Q: The target is a bacterial DUF1257 domain-containing protein.

Target sequence: MSHFTTIKTQIKDVAALRSAITELGLELLPNTTARGYVSQTMKGDYVVRLKGPYDIAVNRQPDGTFGLTTDWWDGHVAQEVGPNFGRLLQLYGVHKATAEARKKGMSVQRKPQPNGSIKLVLATL

Starting minibinder sequence: MIKIKVDGEFVKVKKVPYPDGGYALYNEETGDLFQYLSSDNDEVLPKYFITTKGEKIWLVDVKMDDEDDLVIEFANLN

Here is the predicted structure of the unmutated complex.
């Protein structure tokens, strides 16, 4: 039985994904294999190399979005990217929104909140 | 200004003032609290919201539309 689980996301912007991964102190590697439980592996169009024993495979789906596949065993992955990739997806959204706002001539200031949310303050330049 | 999508569909958002001068945003049809307190140029991005039935609905995308509004999308990932 495979321990890999795939979550379908709305990710289409690889640059925003790379920025989110870099902010977490991790690397987004192209065209390689992700490590899984009991030496299982999976190919990814990209792989997020994690500090723990397991990685995240990032593969394009037919609709043009990316799916994220990983092994959730023992909390290693959740510790680095949040349960259900919550921290990673939050940062992806922040970077995507920041890039889009800057294209529209807006400044963006980020303020972390005590409950783990991120406040964005947008202003026209 | 923000717009909220859940599982691909825009939802009607009710803005409810708090006694201390802040605001909360609710799904008008379901009563779900998005835990958003906003002003112009002051949007908050949580990791998820919790439905009235206790389910976590996760942030999956943020973008700006042609009207310069943030569109914040949540989805059930389970």
């Amino acid at each position: 039985m495979s321990h890999f689980t795939t979550i379908k996301t709305q990710i289409k912007d690889v640059a925003a994904l790379r920025s989110a991964i870099t902010e977490l102190g991790l690397e987004l590697l192209p065209n390689t294999t992700a490590r899984g439980y009991v030496s299982q592996t999976m190919k990814g169009d990209y792989v997020v190399r994690l500090k723990g024993p397991y990685d995240i495979a990032v593969n394009r789906q037919p609709d043009g979005t990316f799916g994220l596949t990983t092994d959730w065993w023992d909390g290693h992955v959740a510790q680095e990217v949040g349960p259900n990739f919550g921290r990673l997806l939050q940062l992806y959204g922040v970077h995507k929104a920041t890039a889009e706002a800057r294209k529209k001539g807006m400044s963006v200031q980020r303020k972390p909140q005590p409950n783990g949310s991120i406040k964005l303050v947008l202003a026209t330049l | 200004m923000i717009k909220i999508k859940v599982d691909g569909e825009f939802v009607k958002v009710k803005k409810v003032p708090y006694p201390d001068g802040g605001y909360a945003l609710y799904n008008e049809e379901t009563g779900d609290l998005f835990q958003y307190l906003s002003s112009d140029n002051d949007e908050v991005l949580p990791k998820y919201f919790i439905t009235t039935k206790g389910e976590k609905i996760w942030l999956v995308d943020v973008k700006m539309d042609d009207e310069d509004d943030l569109v914040i999308e949540f989805a059930n990932l389970n």

A: All structures and binding effects discussed here are computed, not measured.

Q: The first trial makes two swaps in the binder, L59→I and L77→Q. What happens?

A: The pair is a large predicted loss. In the starting design, L59 lies against the target's Q90 and L77 against its I7. One swap moves a branch closer to the backbone and the other adds polarity, but the variant cannot be placed reliably, so neither can be singled out.

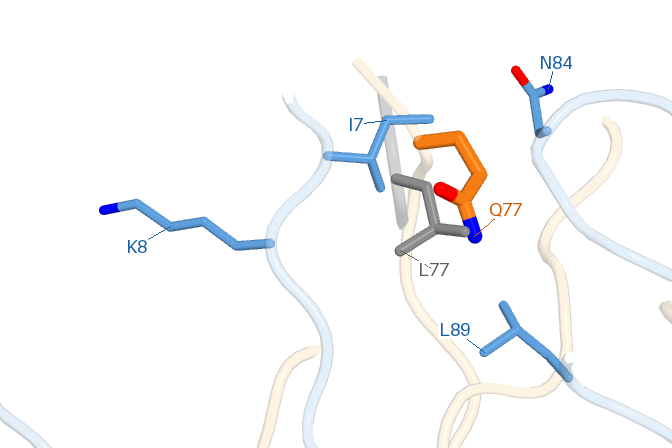
L77→Q is shown with the old side chain in gray, the new one in orange, and target residues I7, K8, N84 and L89 in blue. Throughout, dashed lines are the polar contacts of just the one model drawn; the discussion ignores those that don't recur across predictions.

Q: What about L45→S with V62→M?

A: They are predicted to impair binding severely. The binder's L45 sits against target V94 and L120, and its V62 against target G93 and A97. Serine may leave a hydrophobic gap and methionine may crowd the helix, though there is no dependable model of this complex to check.

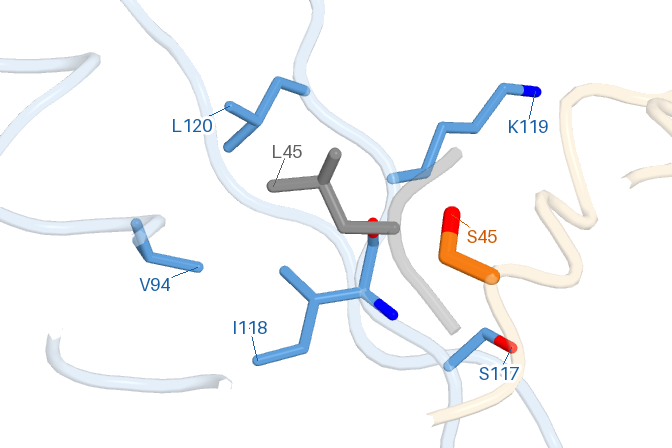
L45→S is overlaid on the earlier design's pose, near target V94, I118 and L120.

Q: How does V44→K fare?

A: It is predicted to be harmless, with no real gain, so the start remains the running best. Lysine keeps valine's contact with target K119 and also reaches Q113, while the binder's V62 loses touch with target A97.

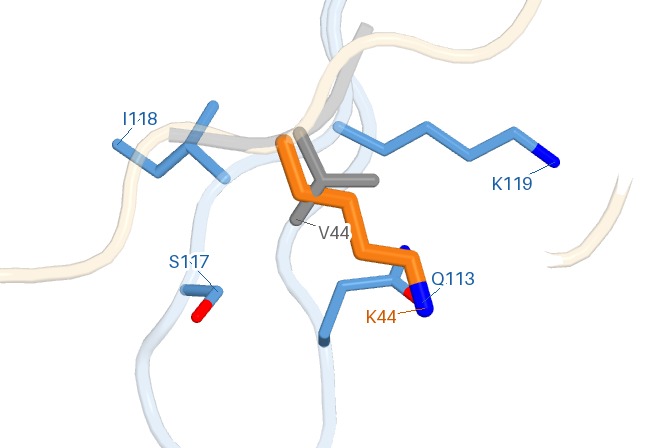
V44→K appears with target Q113, S117, I118 and K119.

Q: And V62→I on its own?

A: That variant is a poorer predicted binder, and its placement is uncertain. Valine faces the target's small helix residues G93 and A97. Isoleucine is just as hydrophobic in character but a carbon larger, which suggests that space is tight there.

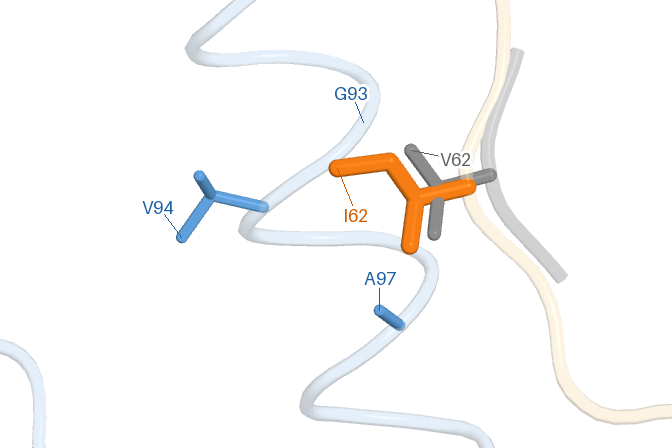
V62→I is laid onto the earlier design's pose beside target G93, V94 and A97.

Q: What comes of L45→E together with W58→P?

A: The combination is computed to be strongly unfavorable, with no convincing bound arrangement. Glutamate would bring a charge to the target's nonpolar V94 and L120. Proline removes the ring that covers target P83, N84 and G86, and may distort its own strand. Either could be responsible.

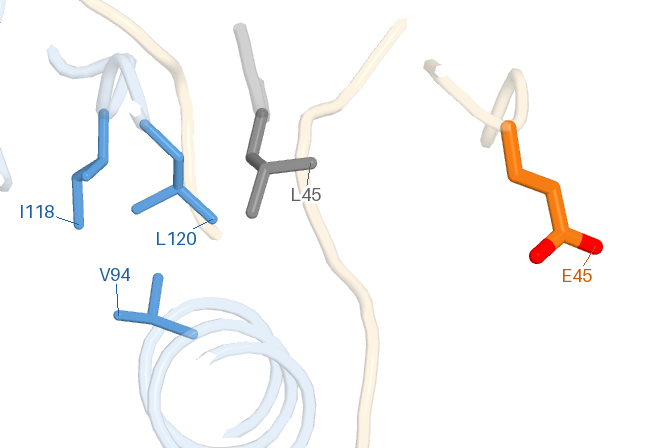
L45→E is superimposed on the earlier design's pose, with target V94, I118 and L120.

Q: What does E43→I do?

A: It brings a large predicted gain and becomes the running best. Both residues make the same backbone hydrogen bond with target L120, so the contacts here do not explain the difference. Plausibly, isoleucine's preference for strands steadies the pairing, and a nonpolar side chain suits the nearby target leucines better than a charge.

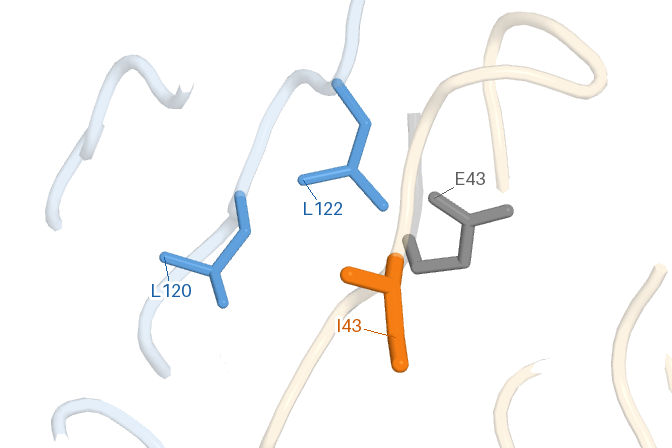
E43→I is shown beside target L120 and L122.

Q: From that design, what about N41→P and I43→D?

A: Together they are predicted to be very harmful, and the binder has no reliable placement. Its N41 and I43 form backbone hydrogen bonds with target L122 and L120, respectively. Proline lacks a backbone NH and aspartate is a poor strand former, so both could disrupt this pairing.

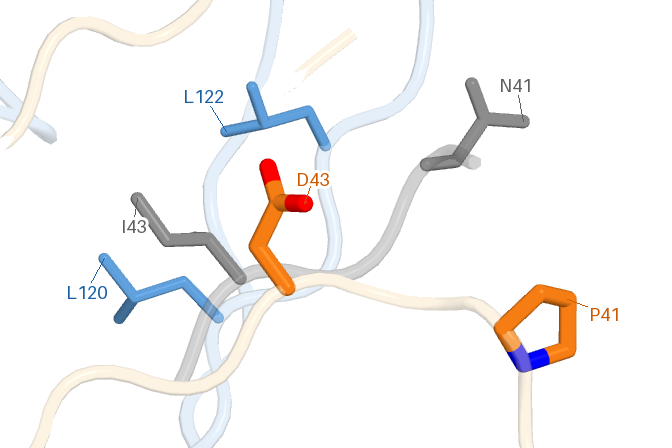
I43→D and N41→P appear with target L120 and L122.

Q: How does W58→L compare with the running best?

A: It is a much poorer predicted binder. Tryptophan spreads over target P83, N84 and G86, whereas leucine only grazes N84, G86 and L89. The binder's K47 also loses its contact with target G86. This patch seems to need a broad ring more than hydrophobicity alone.

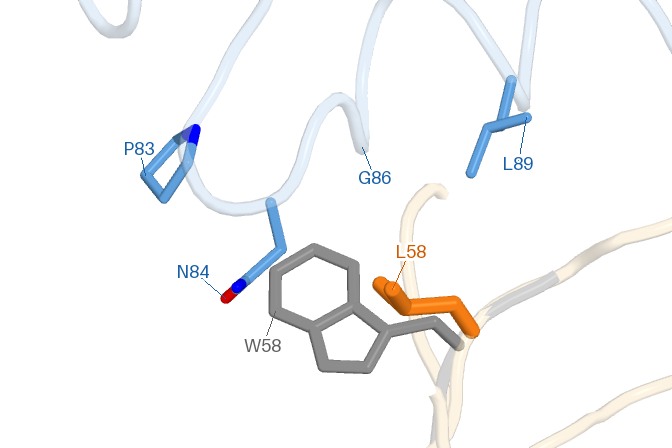
W58→L is drawn with target P83, N84, G86 and L89.

Q: And L45→I?

A: The result is a large predicted loss. Isoleucine keeps the backbone hydrogen bonds to target Q90 and I118 and still meets V94 and L120. Farther away, however, binder V60, D61 and V62 lose their contacts with target Q10, K96 and A97, respectively. Branching next to the backbone may shift how the whole binder sits.

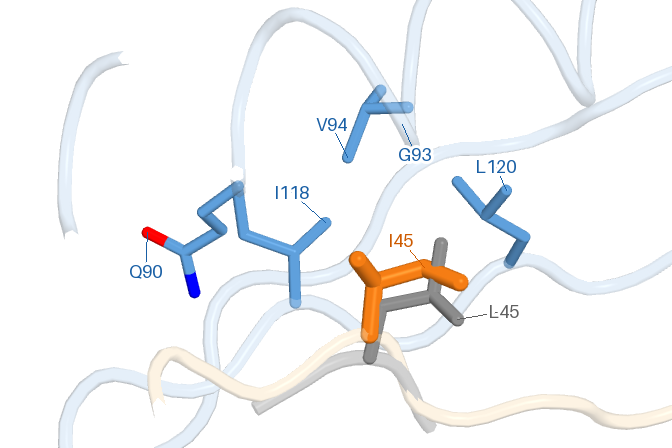
L45→I is shown among target Q90, V94, I118 and L120.

Q: The next trial pairs D42→I with D61→Y. What is the outcome?

A: It is computed to be highly unfavorable. The aspartates form salt bridges, D42 with target K119 and D61 with target K96, and neither replacement carries a charge. Losing that attraction is a likely cause, but no trustworthy structure emerges and the two effects cannot be separated.

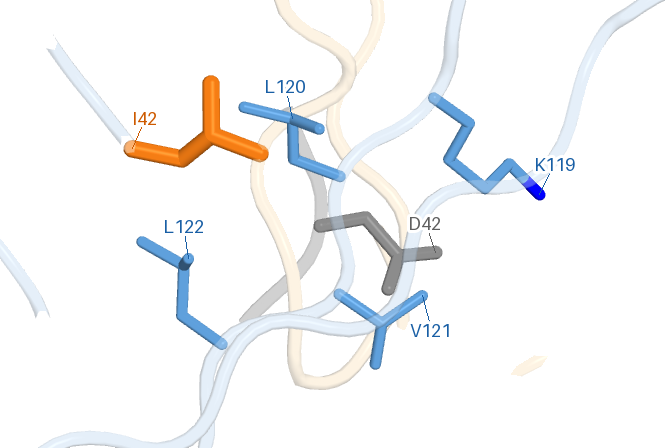
D42→I is overlaid on the earlier design's pose, near target K119 and V121.

Q: What about D42→N alone?

A: This swap is predicted to impair binding. Asparagine still rests against target K119 and also touches V121, but the salt bridge is gone. Since the two side chains are similar in size, the negative charge appears to be what matters.

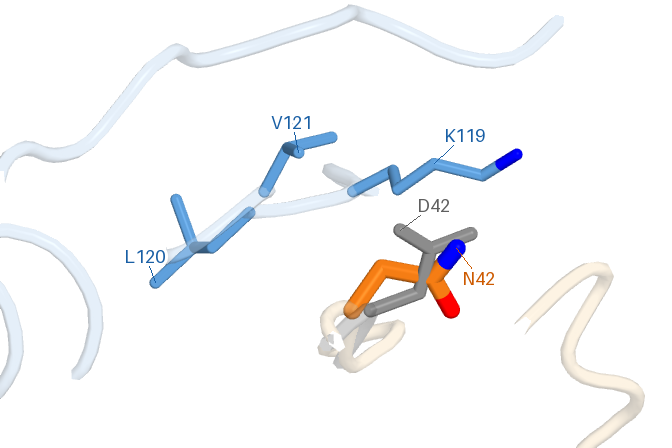
D42→N appears beside target K119, L120 and V121.

Q: What happens with K47→L?

A: It is computed to be neutral and is not carried forward. Lysine lies along target G86, R87 and Q90, while leucine meets only Q90. The longer reach and positive charge apparently add little that leucine cannot make up.

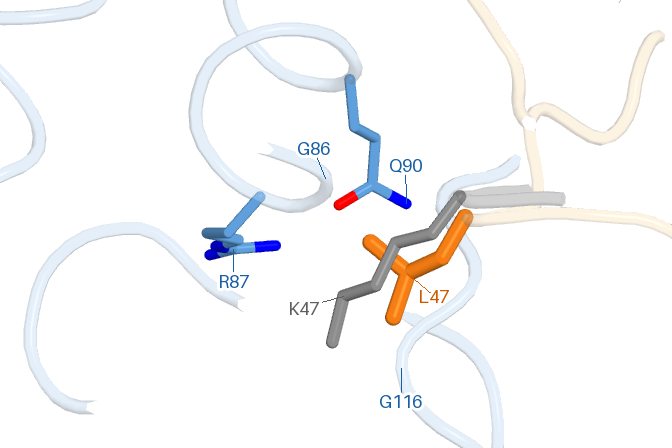
K47→L is drawn with target G86, R87, Q90 and G116.

Q: And D42→E with A75→Q?

A: This is a better predicted binder, so both swaps join I43 in the running best. Glutamate preserves the salt bridge to target K119 and extends to V121. Alanine has no consistent contact, whereas glutamine hydrogen-bonds to the target's Q10 and to the backbone of its K8. The gain could come from either swap or both.

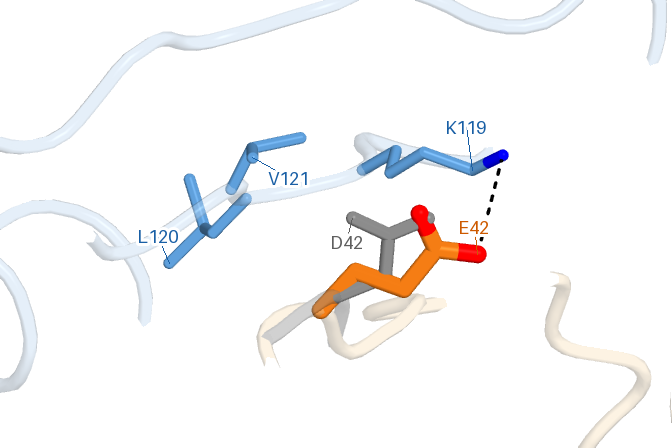
D42→E is shown with target K119, L120 and V121.

Q: How does L59→N turn out?

A: It is predicted to be very harmful. Leucine leans on target Q90, but asparagine merely brushes L89, and the binder's M64 loses contact with target M106. The smaller, polar side chain probably fills this space poorly and may also weaken its strand.

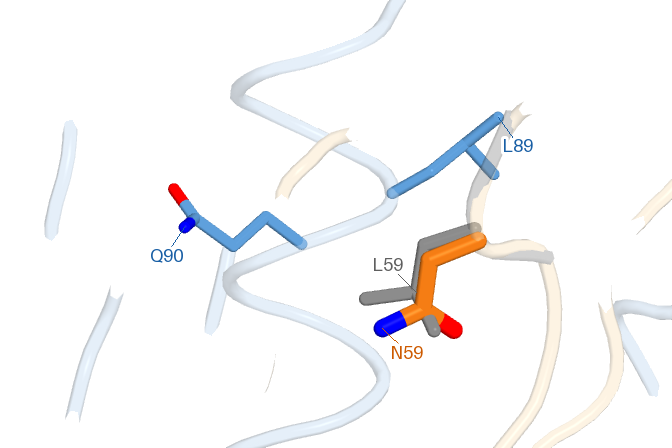
L59→N appears next to target L89 and Q90.

Q: What does L70→W do?

A: It is predicted to improve binding and enters the running best. Leucine reaches only target L122, while tryptophan spans from there to A97, E100 and A101 on the helix. The binder's M64 gives up its contact with target A101, but the large ring's coverage of both strand and helix seems to outweigh that.

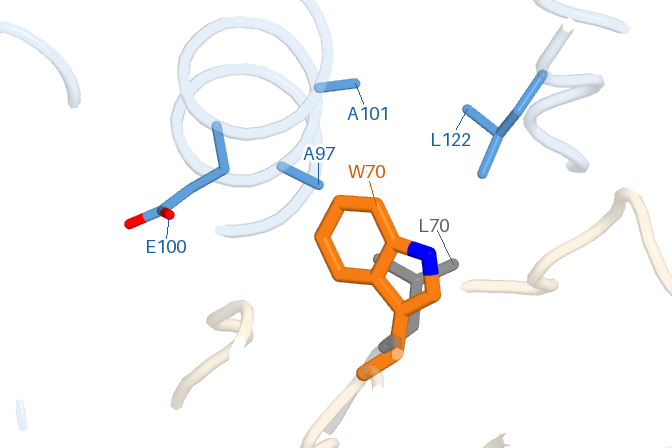
L70→W is shown among target A97, E100, A101 and L122.

Q: What about L45→Y with D61→S?

A: They give a large predicted loss, leaving the binding mode unresolved. Tyrosine may be too bulky for leucine's place against target V94 and L120, and serine cannot replace aspartate's salt bridge to target K96. Their shares of the loss are unknown.

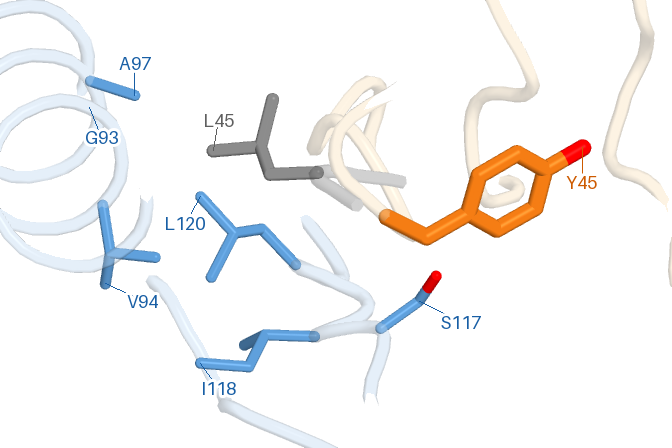
L45→Y is laid onto the earlier design's pose, near target G93, V94, I118 and L120.

Q: And K47→A with V62→L?

A: The pair is computed to be strongly unfavorable. Alanine retains only target G86 among lysine's partners, and leucine still meets target G93 and A97. Although binder L59 gains contact with target Q90, binder E42, V60 and D61 lose their links to target V121, Q10 and K96. Extra bulk at 62 may lift the strand, consistent with V62→I, but K47→A could contribute.

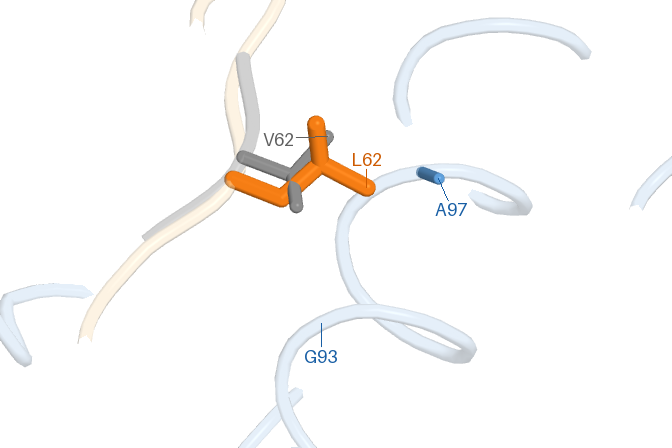
V62→L is drawn beside target G93 and A97.

Q: How does W58→Y fare?

A: It is predicted to be harmless but no better, so tryptophan stays. Tyrosine loses target P83 while still covering N84 and G86. Set beside the leucine result, this suggests that an aromatic face is the important feature.

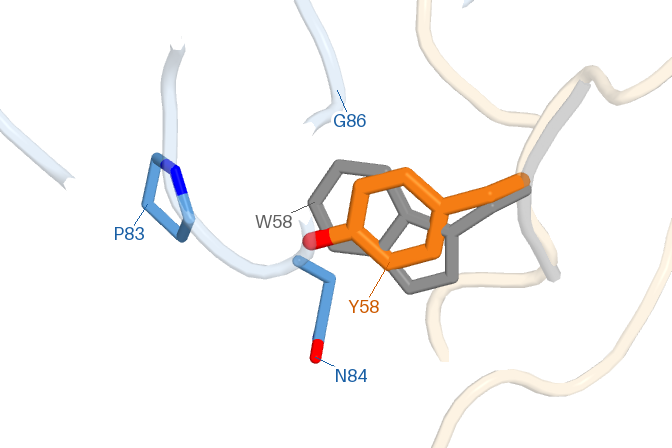
W58→Y appears with target P83, N84 and G86.

Q: Which design is best overall?

A: The one carrying D42→E, E43→I, L70→W and A75→Q is a far better predicted binder than the start. Its interface is modelled with confidence, and there the I43 side chain also rests against target L120.

Final sequence: MIKIKVDGEFVKVKKVPYPDGGYALYNEETGDLFQYLSSDNEIVLPKYFITTKGEKIWLVDVKMDDEDDWVIEFQNLN

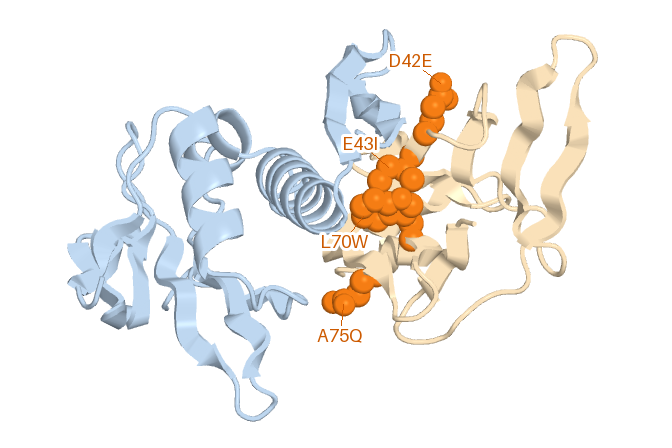
The whole final complex shows the target in pale blue and the binder in pale orange, with side chains that differ from the start as orange spheres.

Q: What does this target want from a binder?

A: The predictions favor backbone pairing between binder positions 41 to 45 and the target strand from I118 to L122. Along that stretch, they prefer an acid at 42 facing target K119, isoleucine over an acid at 43, and leucine at 45, where even isoleucine is a large predicted loss.

Elsewhere on the binder, they favor an aromatic ring at 58, leucine at 59, a compact valine at 62 against target G93 and A97, and tryptophan at 70 bridging the target's helix and strand. The best design also pairs D61 with target K96 and Q75 with target K8 and Q10, though neither position is tested alone. Binder positions 44 and 47 tolerate lysine and leucine, respectively, without benefit.

The predictions argue against removing the charge at 42, losing the ring at 58, making 59 small and polar, or enlarging 62. Proline at 41 or 58 is also suspect, though it appears only alongside other swaps.